# Mutating a minibinder against a 2Fe-2S ferredoxin

The target is a 2Fe-2S ferredoxin from Cytophagales.

Target sequence: MPTVVIANLQSKSIHCEDKRESLLDILLSATDWMHACGAKGRCTTCKAKILSGMENLTPRTRPEEQYAKLNKLREDERLTCQTIPIGDVTIEVPKETQLPHLTYSK

Starting binder sequence: SRRMKLKLARKVAGYLALYAYYLLPGASPRVRRLLRRAQRIVRRILATRDFREIARLLREANRVFREAGLRGYPVMKKMMEKMIRVLEEN

Backbone model:
């Protein structure tokens, strides 16, 4: 069962249930996360920086590859609505999508 | 401080604008009208420094986004409600 750690949200740790869920749905179960397009891969507001465990995420989708071509998704970033963790991952909330009602450590 | 609260309110308005912008494509005609009304409310928030007016506008925006039935509404609701509380505390 994968564990998701959000390093810059006080190292918040989320233990995933046995069922396969998107990274976004896992995050939303325990915290708020921006997803302005409604989790449809039509924006980058749900992105996360992957600090470790990129190999534990399902492969990039076509929307993610399109944003990468436009230089709007970095090599170390994933759209959380577009991937499912199958092992442990540590992530960071990018500064540009940090929510104004939460407190982040960096 | 008053300056910091205004800065935070404008950041909240910007996030509401992003939600309205990205949800417009593919929306039904009814939801599109609601999202365009939300965009007008956001512009009014950005045009004023009056905390009571901003709080009133955030309540109006909350009703509009709730009626639109959007997936992201629970996060937006928390963001707007916390901002209203901040604007109205002594």
């Amino acid at each position: 069962m994968p564990t998701v750690v959000i390093a810059n949200l006080q190292s918040k740790s989320i233990h995933c249930e046995d069922k396969r869920e998107s990274l976004l749905d896992i995050l939303l179960s325990a915290t708020d996360w921006m997803h302005a397009c409604g989790a449809k891969g039509r924006c980058t507001t749900c992105k996360a920086k992957i600090l470790s465990g990129m190999e534990n995420l399902t492969p990039r989708t076509r929307p993610e590859e399109q944003y990468a071509k436009l230089n709007k998704l970095r090599e170390d970033e994933r759209l959380t609505c577009q991937t499912i963790p199958i092992g442990d991952v540590t992530i960071e909330v990018p500064k540009e999508t940090q929510l104004p009602h939460l407190t982040y450590s960096k | 401080s008053r300056r910091m609260k205004l800065k935070l309110a404008r950041k909240v308005a910007g996030y509401l604008a992003l939600y309205a912008y990205y949800l417009l494509p593919g929306a039904s005609p009814r939801v599109r009208r609601l999202l365009r009304r939300a965009q007008r409310i956001v512009r009014r928030i950005l045009a004023t420094r009056d905390f009571r007016e901003i709080a009133r506008l955030l309540r109006e925006a909350n009703r509009v986004f709730r009626e639109a039935g959007l997936r992201g509404y629970p996060v937006m609701k928390k963001m707007m409600e916390k901002m209203i509380r901040v604007l109205e505390e002594n």

Nothing here is measured in a lab: every structure and every outcome is a computer prediction.

## Step 1: V75D

Binder V75, on helix 4, rests against target D32 and L99. Introducing V75D sharply decreases predicted affinity.

The variant has no reliable docked pose. A likely reason is that aspartate brings a negative charge up to target D32 while taking a nonpolar partner away from target L99. The starting design remains the running best.

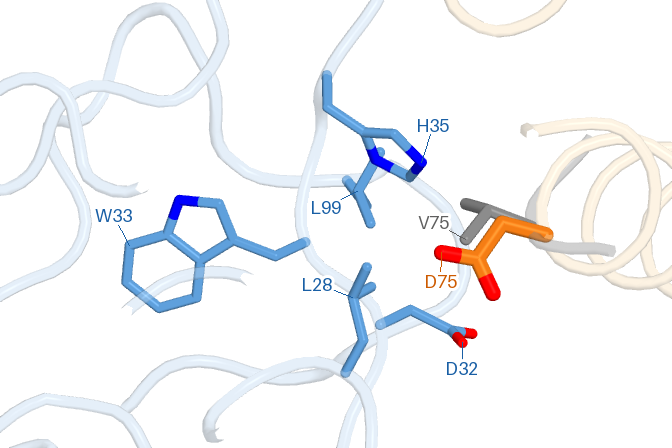
V75D near target L28, D32, W33, H35 and L99, with the variant laid onto the earlier pose, the old side chain gray, the new one orange and target residues blue. Only one of the repeated predictions is pictured each time, with dashes for its possible hydrogen bonds; the description keeps to bonds found in a majority of the models.

## Step 2: R71S/V75T

Binder R71, in a loop, forms a salt bridge with target D25 and touches G38 and A39, while binder V75 meets target D32 and L99. With R71S/V75T, affinity is expected to decrease.

This variant cannot be placed on the target with confidence. Threonine has roughly valine's shape but is more polar, and serine cannot form a salt bridge, so either mutation could be responsible. Neither is kept.

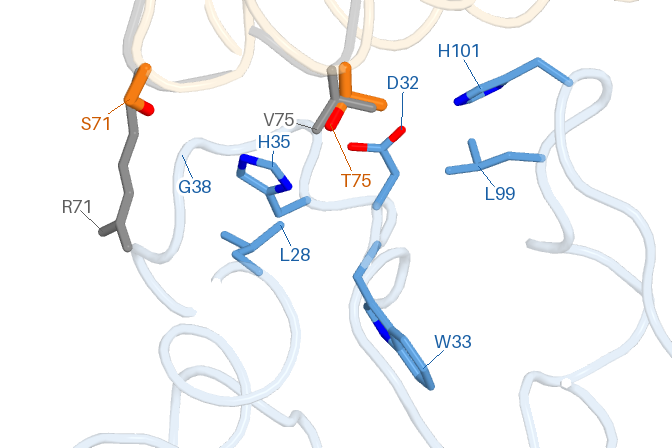
R71S/V75T, with target residues including D32, H35, G38 and L99.

## Step 3: K82Y

Binder K82, on helix 4, lies against target H101. The predicted outcome of K82Y is a much more stable complex.

Y82 contacts both target P100 and H101, and binder Y15 gains a hydrogen bond to the backbone of target E96. A flat aromatic ring probably covers the proline and histidine rings better than a flexible lysine can. This variant becomes the running best.

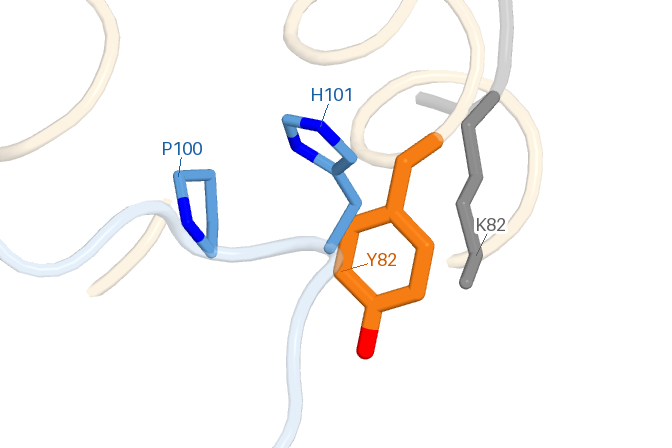
K82Y beside target P100 and H101.

## Step 4: Y15A/Y19M

On helix 1, binder Y15 touches target M34, T97, L99 and P100 and hydrogen-bonds to the backbone of E96 and Q98. One turn along, binder Y19 meets target M34 and A36. Introducing Y15A/Y19M greatly lowers computed affinity.

No dependable pose emerges. Alanine lacks both the ring and the hydroxyl of Y15, which could explain the loss, although Y19M may contribute. The running best keeps both tyrosines.

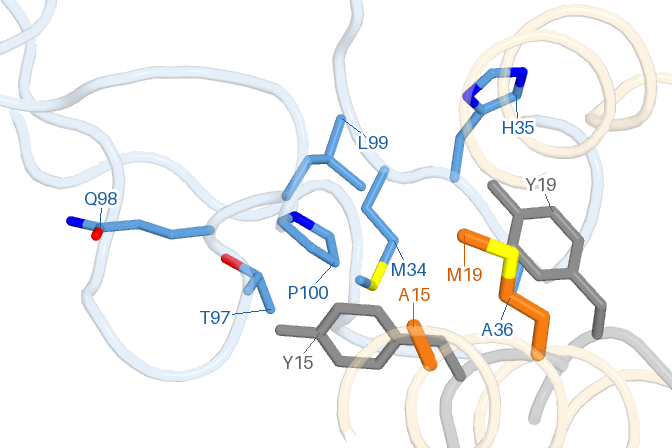
Y15A/Y19M, with target M34 to A36 and T97 to P100.

## Step 5: Y15F/V75F

Binder Y15 hydrogen-bonds to the target backbone at E96 and Q98, and binder V75 sits against target D32 and L99. With phenylalanine at both positions, affinity is predicted to fall steeply.

F15 still touches target M34, T97 and L99, but loses P100 and both hydrogen bonds. F75 adds target M34 and H101, while binder L18, R71 and K78 each lose a packing contact. The missing hydroxyl, the extra bulk at position 75 or both may be at fault, and the pair is dropped.

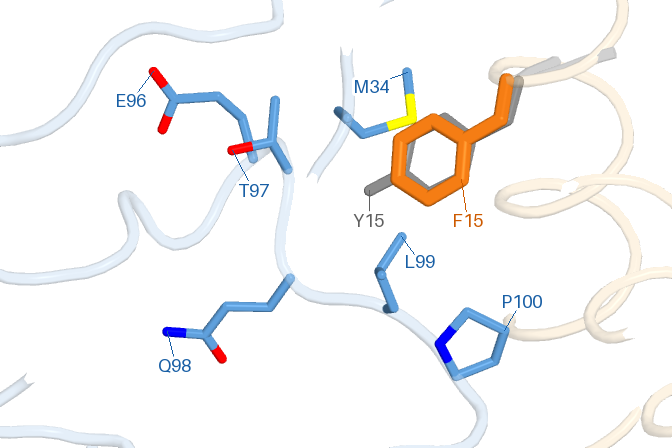
Y15F, with target M34 and E96 to P100.

## Step 6: L18Y/Y22E

On helix 1, binder L18 touches target M34, and binder Y22 lies across target A36, C37 and C43. The modelled outcome of L18Y/Y22E is a strongly destabilized complex.

Y18 meets target T45 instead, and E22 only grazes target R42 and C43. Binder Y15 loses target L99, and binder R71 loses its salt bridge. Glutamate is plausibly a poor cover for an alanine and two cysteines, though its effect cannot be separated from that of L18Y. The running best stands.

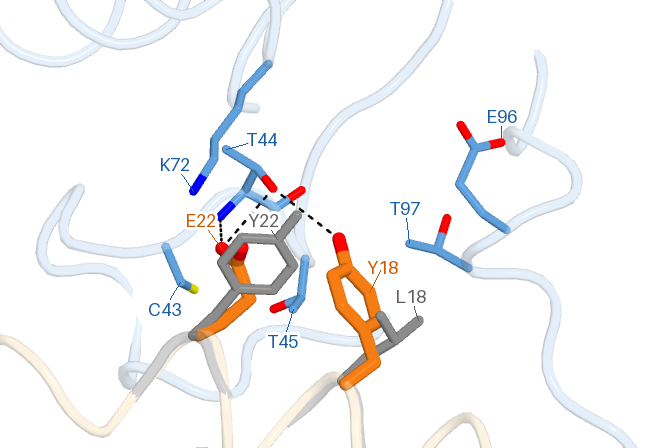
L18Y/Y22E near target C43, T44, T45, E96 and T97, with the old binder laid onto the new pose.

## Step 7: Y19R/V75E

Binder Y19 contacts target M34 and A36, and binder V75 contacts target D32 and L99. Introducing Y19R/V75E cuts predicted affinity by a wide margin.

R19 hydrogen-bonds to the backbone of target H35 and A36, while E75 puts its negative charge beside target D32. Binder K11 and Y15 find new backbone partners, but Y15 gives up target E96, Q98 and L99. The new hydrogen bonds apparently cannot offset the repulsion and the lost contacts. Neither mutation is carried forward.

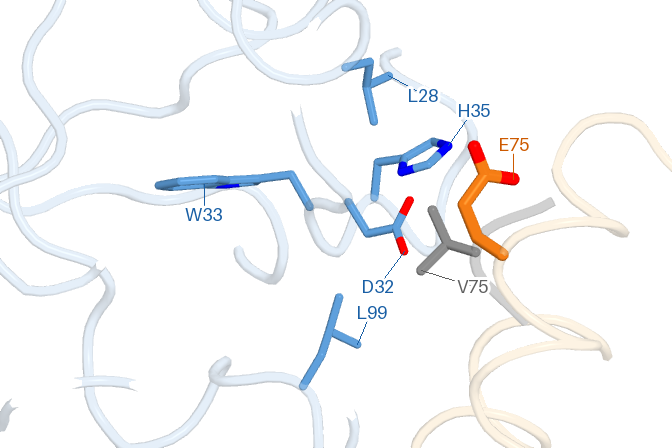
V75E among target L28, D32, W33, H35 and L99.

## Step 8: K11N/Y82R

Binder K11, on helix 1, only brushes target K95 and Q98, whereas binder Y82 rests on target P100 and H101. In the event of K11N/Y82R, affinity is expected to drop sharply.

The binder's placement becomes uncertain. Because K11 makes so little contact, losing the ring at position 82 is the likelier cause, but this step does not isolate it. The running best is unchanged.

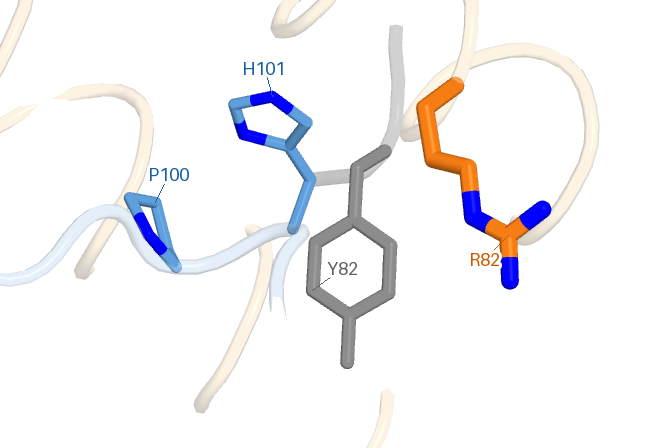
Y82R beside target P100 and H101.

## Step 9: Y15N/P25T

Binder Y15 spans target M34 and the loop from E96 to P100, while binder P25, in a loop, lightly touches target R42. The computed outcome of Y15N/P25T is a far less stable complex.

N15 reaches only target M34, T25 makes no lasting contact, and binder L18 loses its contact with M34. Asparagine can form hydrogen bonds, but it is probably too short to bridge two target loops as tyrosine does. The pair is set aside.

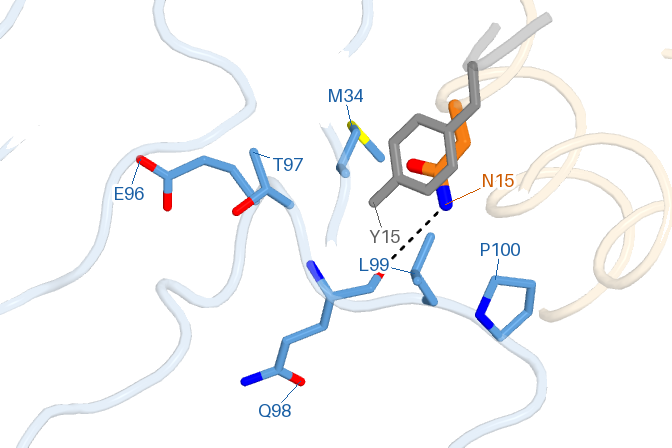
Y15N, with target M34 and E96 to P100.

## Step 10: K78R/M79F

On helix 4, binder K78 touches target H101 and forms a salt bridge with D32, and binder M79 touches target P100. Introducing K78R/M79F increases predicted affinity.

R78 keeps the lysine's contacts, and F79 reaches target L99 as well as P100. Binder Y15 adds packing against target Q98, while binder L18 loses target M34. Fuller nonpolar coverage by F79 is a plausible reason for the gain, though arginine may help too. Both mutations join K82Y in the running best.

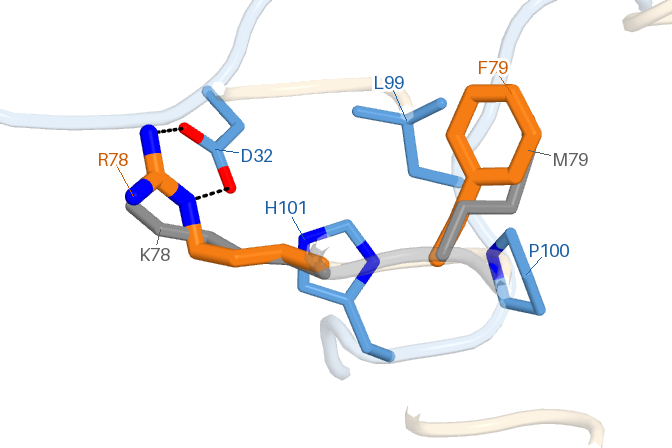
K78R/M79F, with target D32, L99, P100 and H101.

## Step 11: Y15L/Y19L

Binder Y15 now lies against target M34, T97, Q98 and L99 and retains both backbone hydrogen bonds, while binder Y19 meets target M34 and A36. With leucine at both positions, affinity is predicted to decrease greatly.

L19 keeps the same partners, but L15 touches only target P100, and binder Y22 and L23 both lose target C37. This suggests that nonpolar character alone cannot replace these tyrosines, particularly Y15. The running best stays as it is.

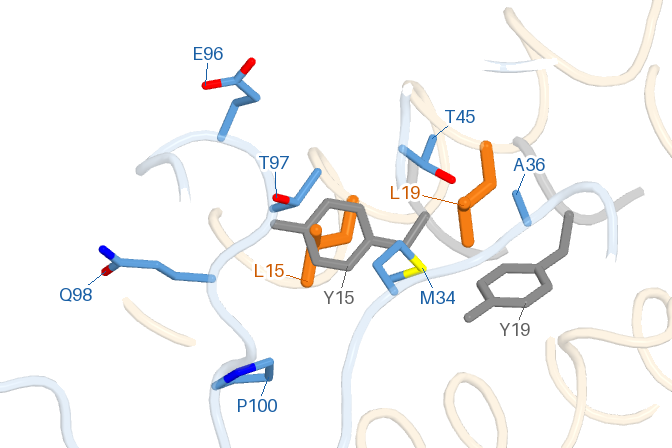
Y15L/Y19L, with target residues including M34, A36, E96, Q98 and P100.

## Step 12: Y22R

Binder Y22 covers target A36, C37 and C43. The predicted outcome of Y22R is severe destabilization of the complex.

There is no trustworthy pose from which to read new contacts. Arginine probably suits this largely nonpolar patch less well than a ring does, and nearby target R42 may repel it. Y22 is retained.

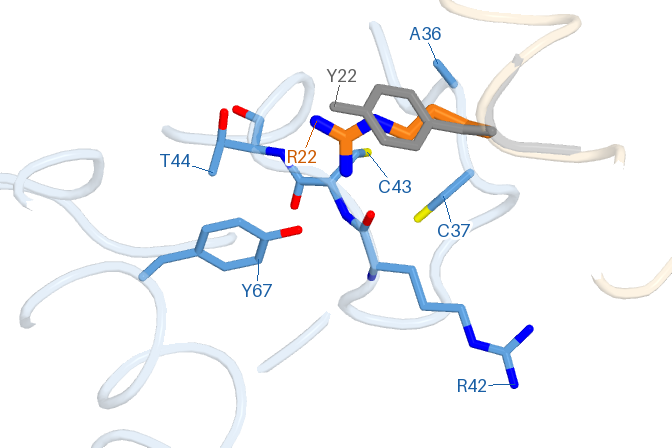
Y22R near target A36, C37, R42 and C43, with the variant laid onto the earlier pose.

## Step 13: V75N/Y82R

Binder V75 touches target D32 and L99, and binder Y82 touches target P100 and H101. Introducing V75N/Y82R strongly reduces modelled affinity.

The variant settles into no clear pose. Both mutations put more polar side chains on the face of helix 4 that meets target L99 to H101, which may spoil its packing. Their separate shares are unknown, and neither is kept.

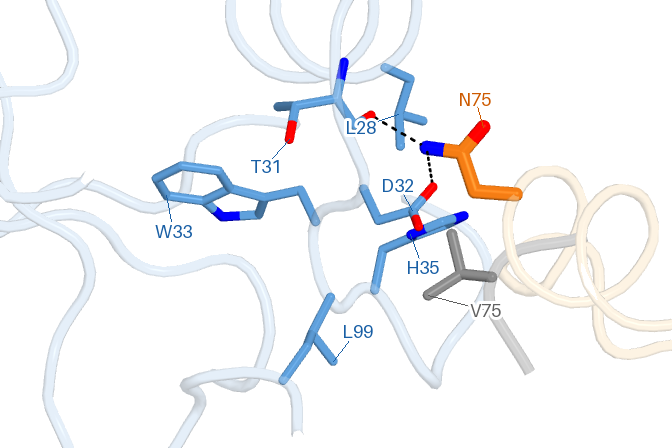
V75N among target L28, T31, D32, W33, H35 and L99.

## Step 14: Y22F

Binder Y22 sits against target A36, C37 and C43, and phenylalanine removes only its hydroxyl. In the event of Y22F, affinity is expected to stay about the same.

F22 keeps the same partners. Taken with Y22R, this suggests that the ring matters here and the hydroxyl is dispensable. With no clear gain, the running best keeps tyrosine.

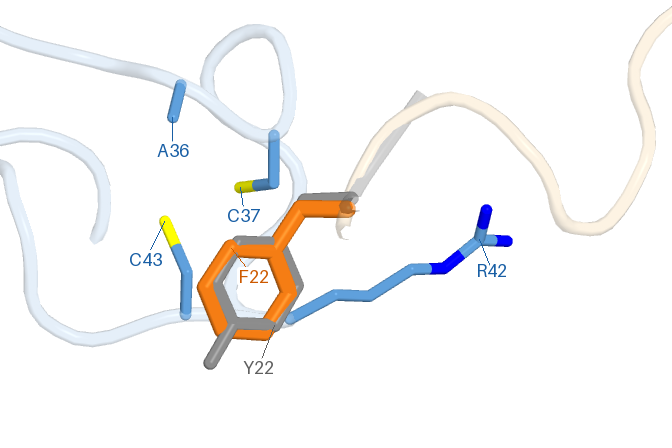
Y22F, with target A36, C37, R42 and C43.

## Step 15: V75L

Binder V75 meets target D32 and L99, and leucine is a nonpolar replacement one carbon larger. The computed outcome of V75L is a much less stable complex.

L75 touches the same residues, so the contacts do not explain the loss. Since every variant with a replacement here fares worse, the site may need valine's compact shape as well as its nonpolar surface. V75 stays.

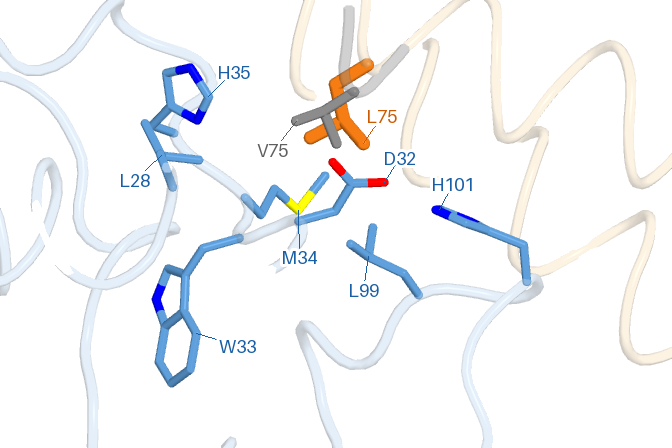
V75L, with target residues including D32, M34, L99 and H101.

## Step 16: L23Y/R71T

Binder L23, on helix 1, touches target C37, while binder R71 touches target G38 and forms a salt bridge with D25. Introducing L23Y/R71T leaves predicted affinity essentially unchanged.

Y23 spreads over target A36, C37 and G38, whereas T71 only skims target H35 and G38. Either the salt bridge contributes little or the added packing makes up for its loss. The pair is not adopted.

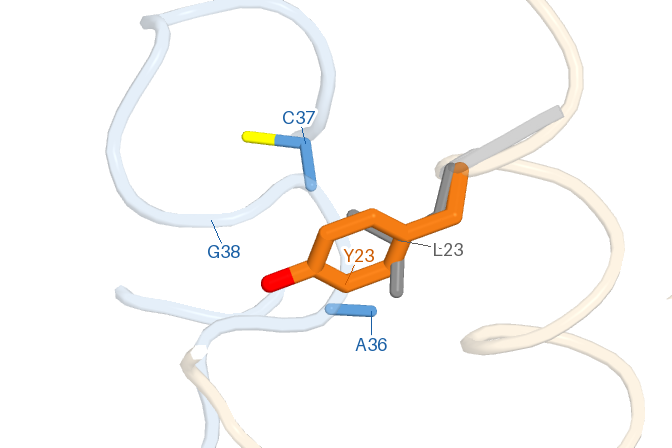
L23Y beside target A36, C37 and G38.

## Step 17: V12F/Y82T

Binder V12, on helix 1, and binder Y82 both rest on target P100, and Y82 also meets target H101. With V12F/Y82T, affinity is predicted to fall a long way.

No reliable pose results. Phenylalanine may crowd the target's proline, and threonine is probably too small to replace the tyrosine ring. Either could account for the result, and the running best holds.

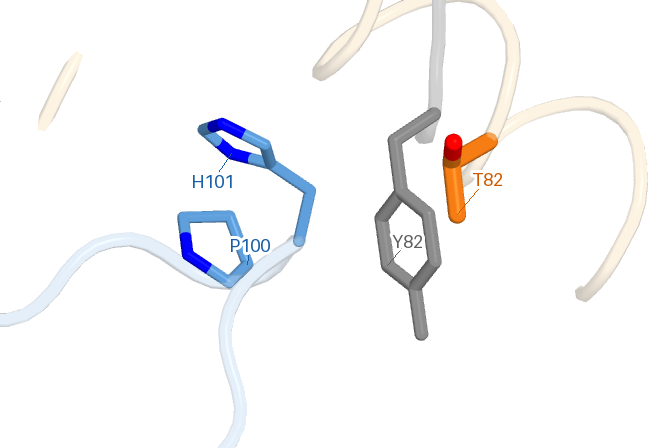
Y82T beside target P100 and H101.

## Step 18: L23N/E89A

Binder L23 touches target C37, while binder E89, in the loop at the C-terminal end, has no consistent target contact. The modelled outcome of L23N/E89A is a more stable complex.

N23 trades the leucine's packing for a hydrogen bond to the backbone of target A36, and A89 likewise makes no consistent contact. The new bond is the likelier explanation, although removing a negative charge could act indirectly. Both mutations enter the running best.

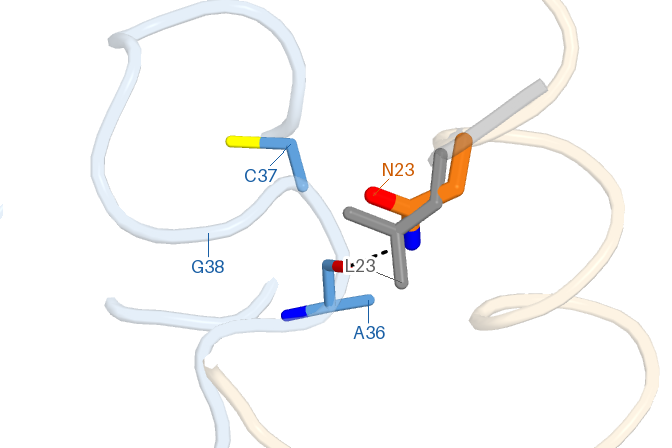
L23N beside target A36, C37 and G38.

## Step 19: G72S

Binder G72, on helix 4, makes only glancing contact with target H35. Introducing G72S leaves computed affinity about where it was.

S72 rests against target H35 and hydrogen-bonds to the backbone of A36, but binder Y22 loses its contact with that alanine. The gain and the loss may cancel, and the mutation is not kept.

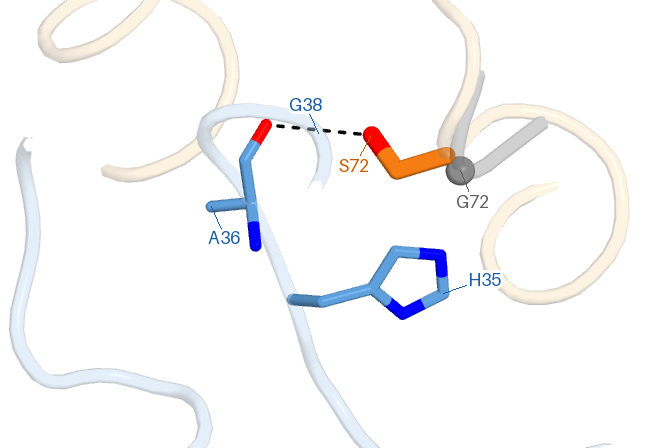
G72S, with target H35, A36 and G38.

## The final design

The best design overall carries L23N/K78R/M79F/K82Y/E89A. It has a confidently modelled interface and is predicted to bind far better than the start.

Final binder sequence: SRRMKLKLARKVAGYLALYAYYNLPGASPRVRRLLRRAQRIVRRILATRDFREIARLLREANRVFREAGLRGYPVMKRFMEYMIRVLEAN

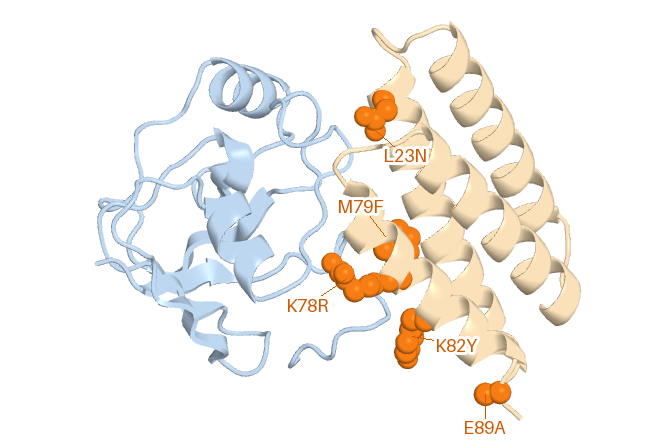
The whole final complex, with the target pale blue, the binder pale orange and the side chains that differ from the start as orange spheres.

## What this target wants from a binder

The predictions favor aromatic side chains against the target loop from L99 to H101. Tyrosine at binder position 82 gives a large predicted gain on its own. F79 is favored together with R78, which preserves the salt bridge to target D32, and binder L8 and V12 complete the packing around target P100.

On helix 1, the predictions favor tyrosine at position 15, where it bridges target M34 and L99 and hydrogen-bonds to the backbone of E96 and Q98. They also favor Y19 against target M34 and A36, although both tyrosines are only ever replaced in double mutants. Binder position 22 appears to need a ring, either tyrosine or phenylalanine, over target C37 and C43. At position 23, an asparagine that bonds to the target backbone is favored, at least alongside E89A.

Binder position 75 is best left as valine, since even leucine is strongly disfavored. Positions 71 and 72 look more tolerant, and in the final model binder R71 hydrogen-bonds to the backbone of target G38 in place of its salt bridge to D25.

The predictions argue against an acidic side chain next to target D32, a charge at binder position 22, added bulk or polarity at 75, and loss of the rings at 15 and 82. They also give no reason to pursue extra contacts at the expense of those already in place.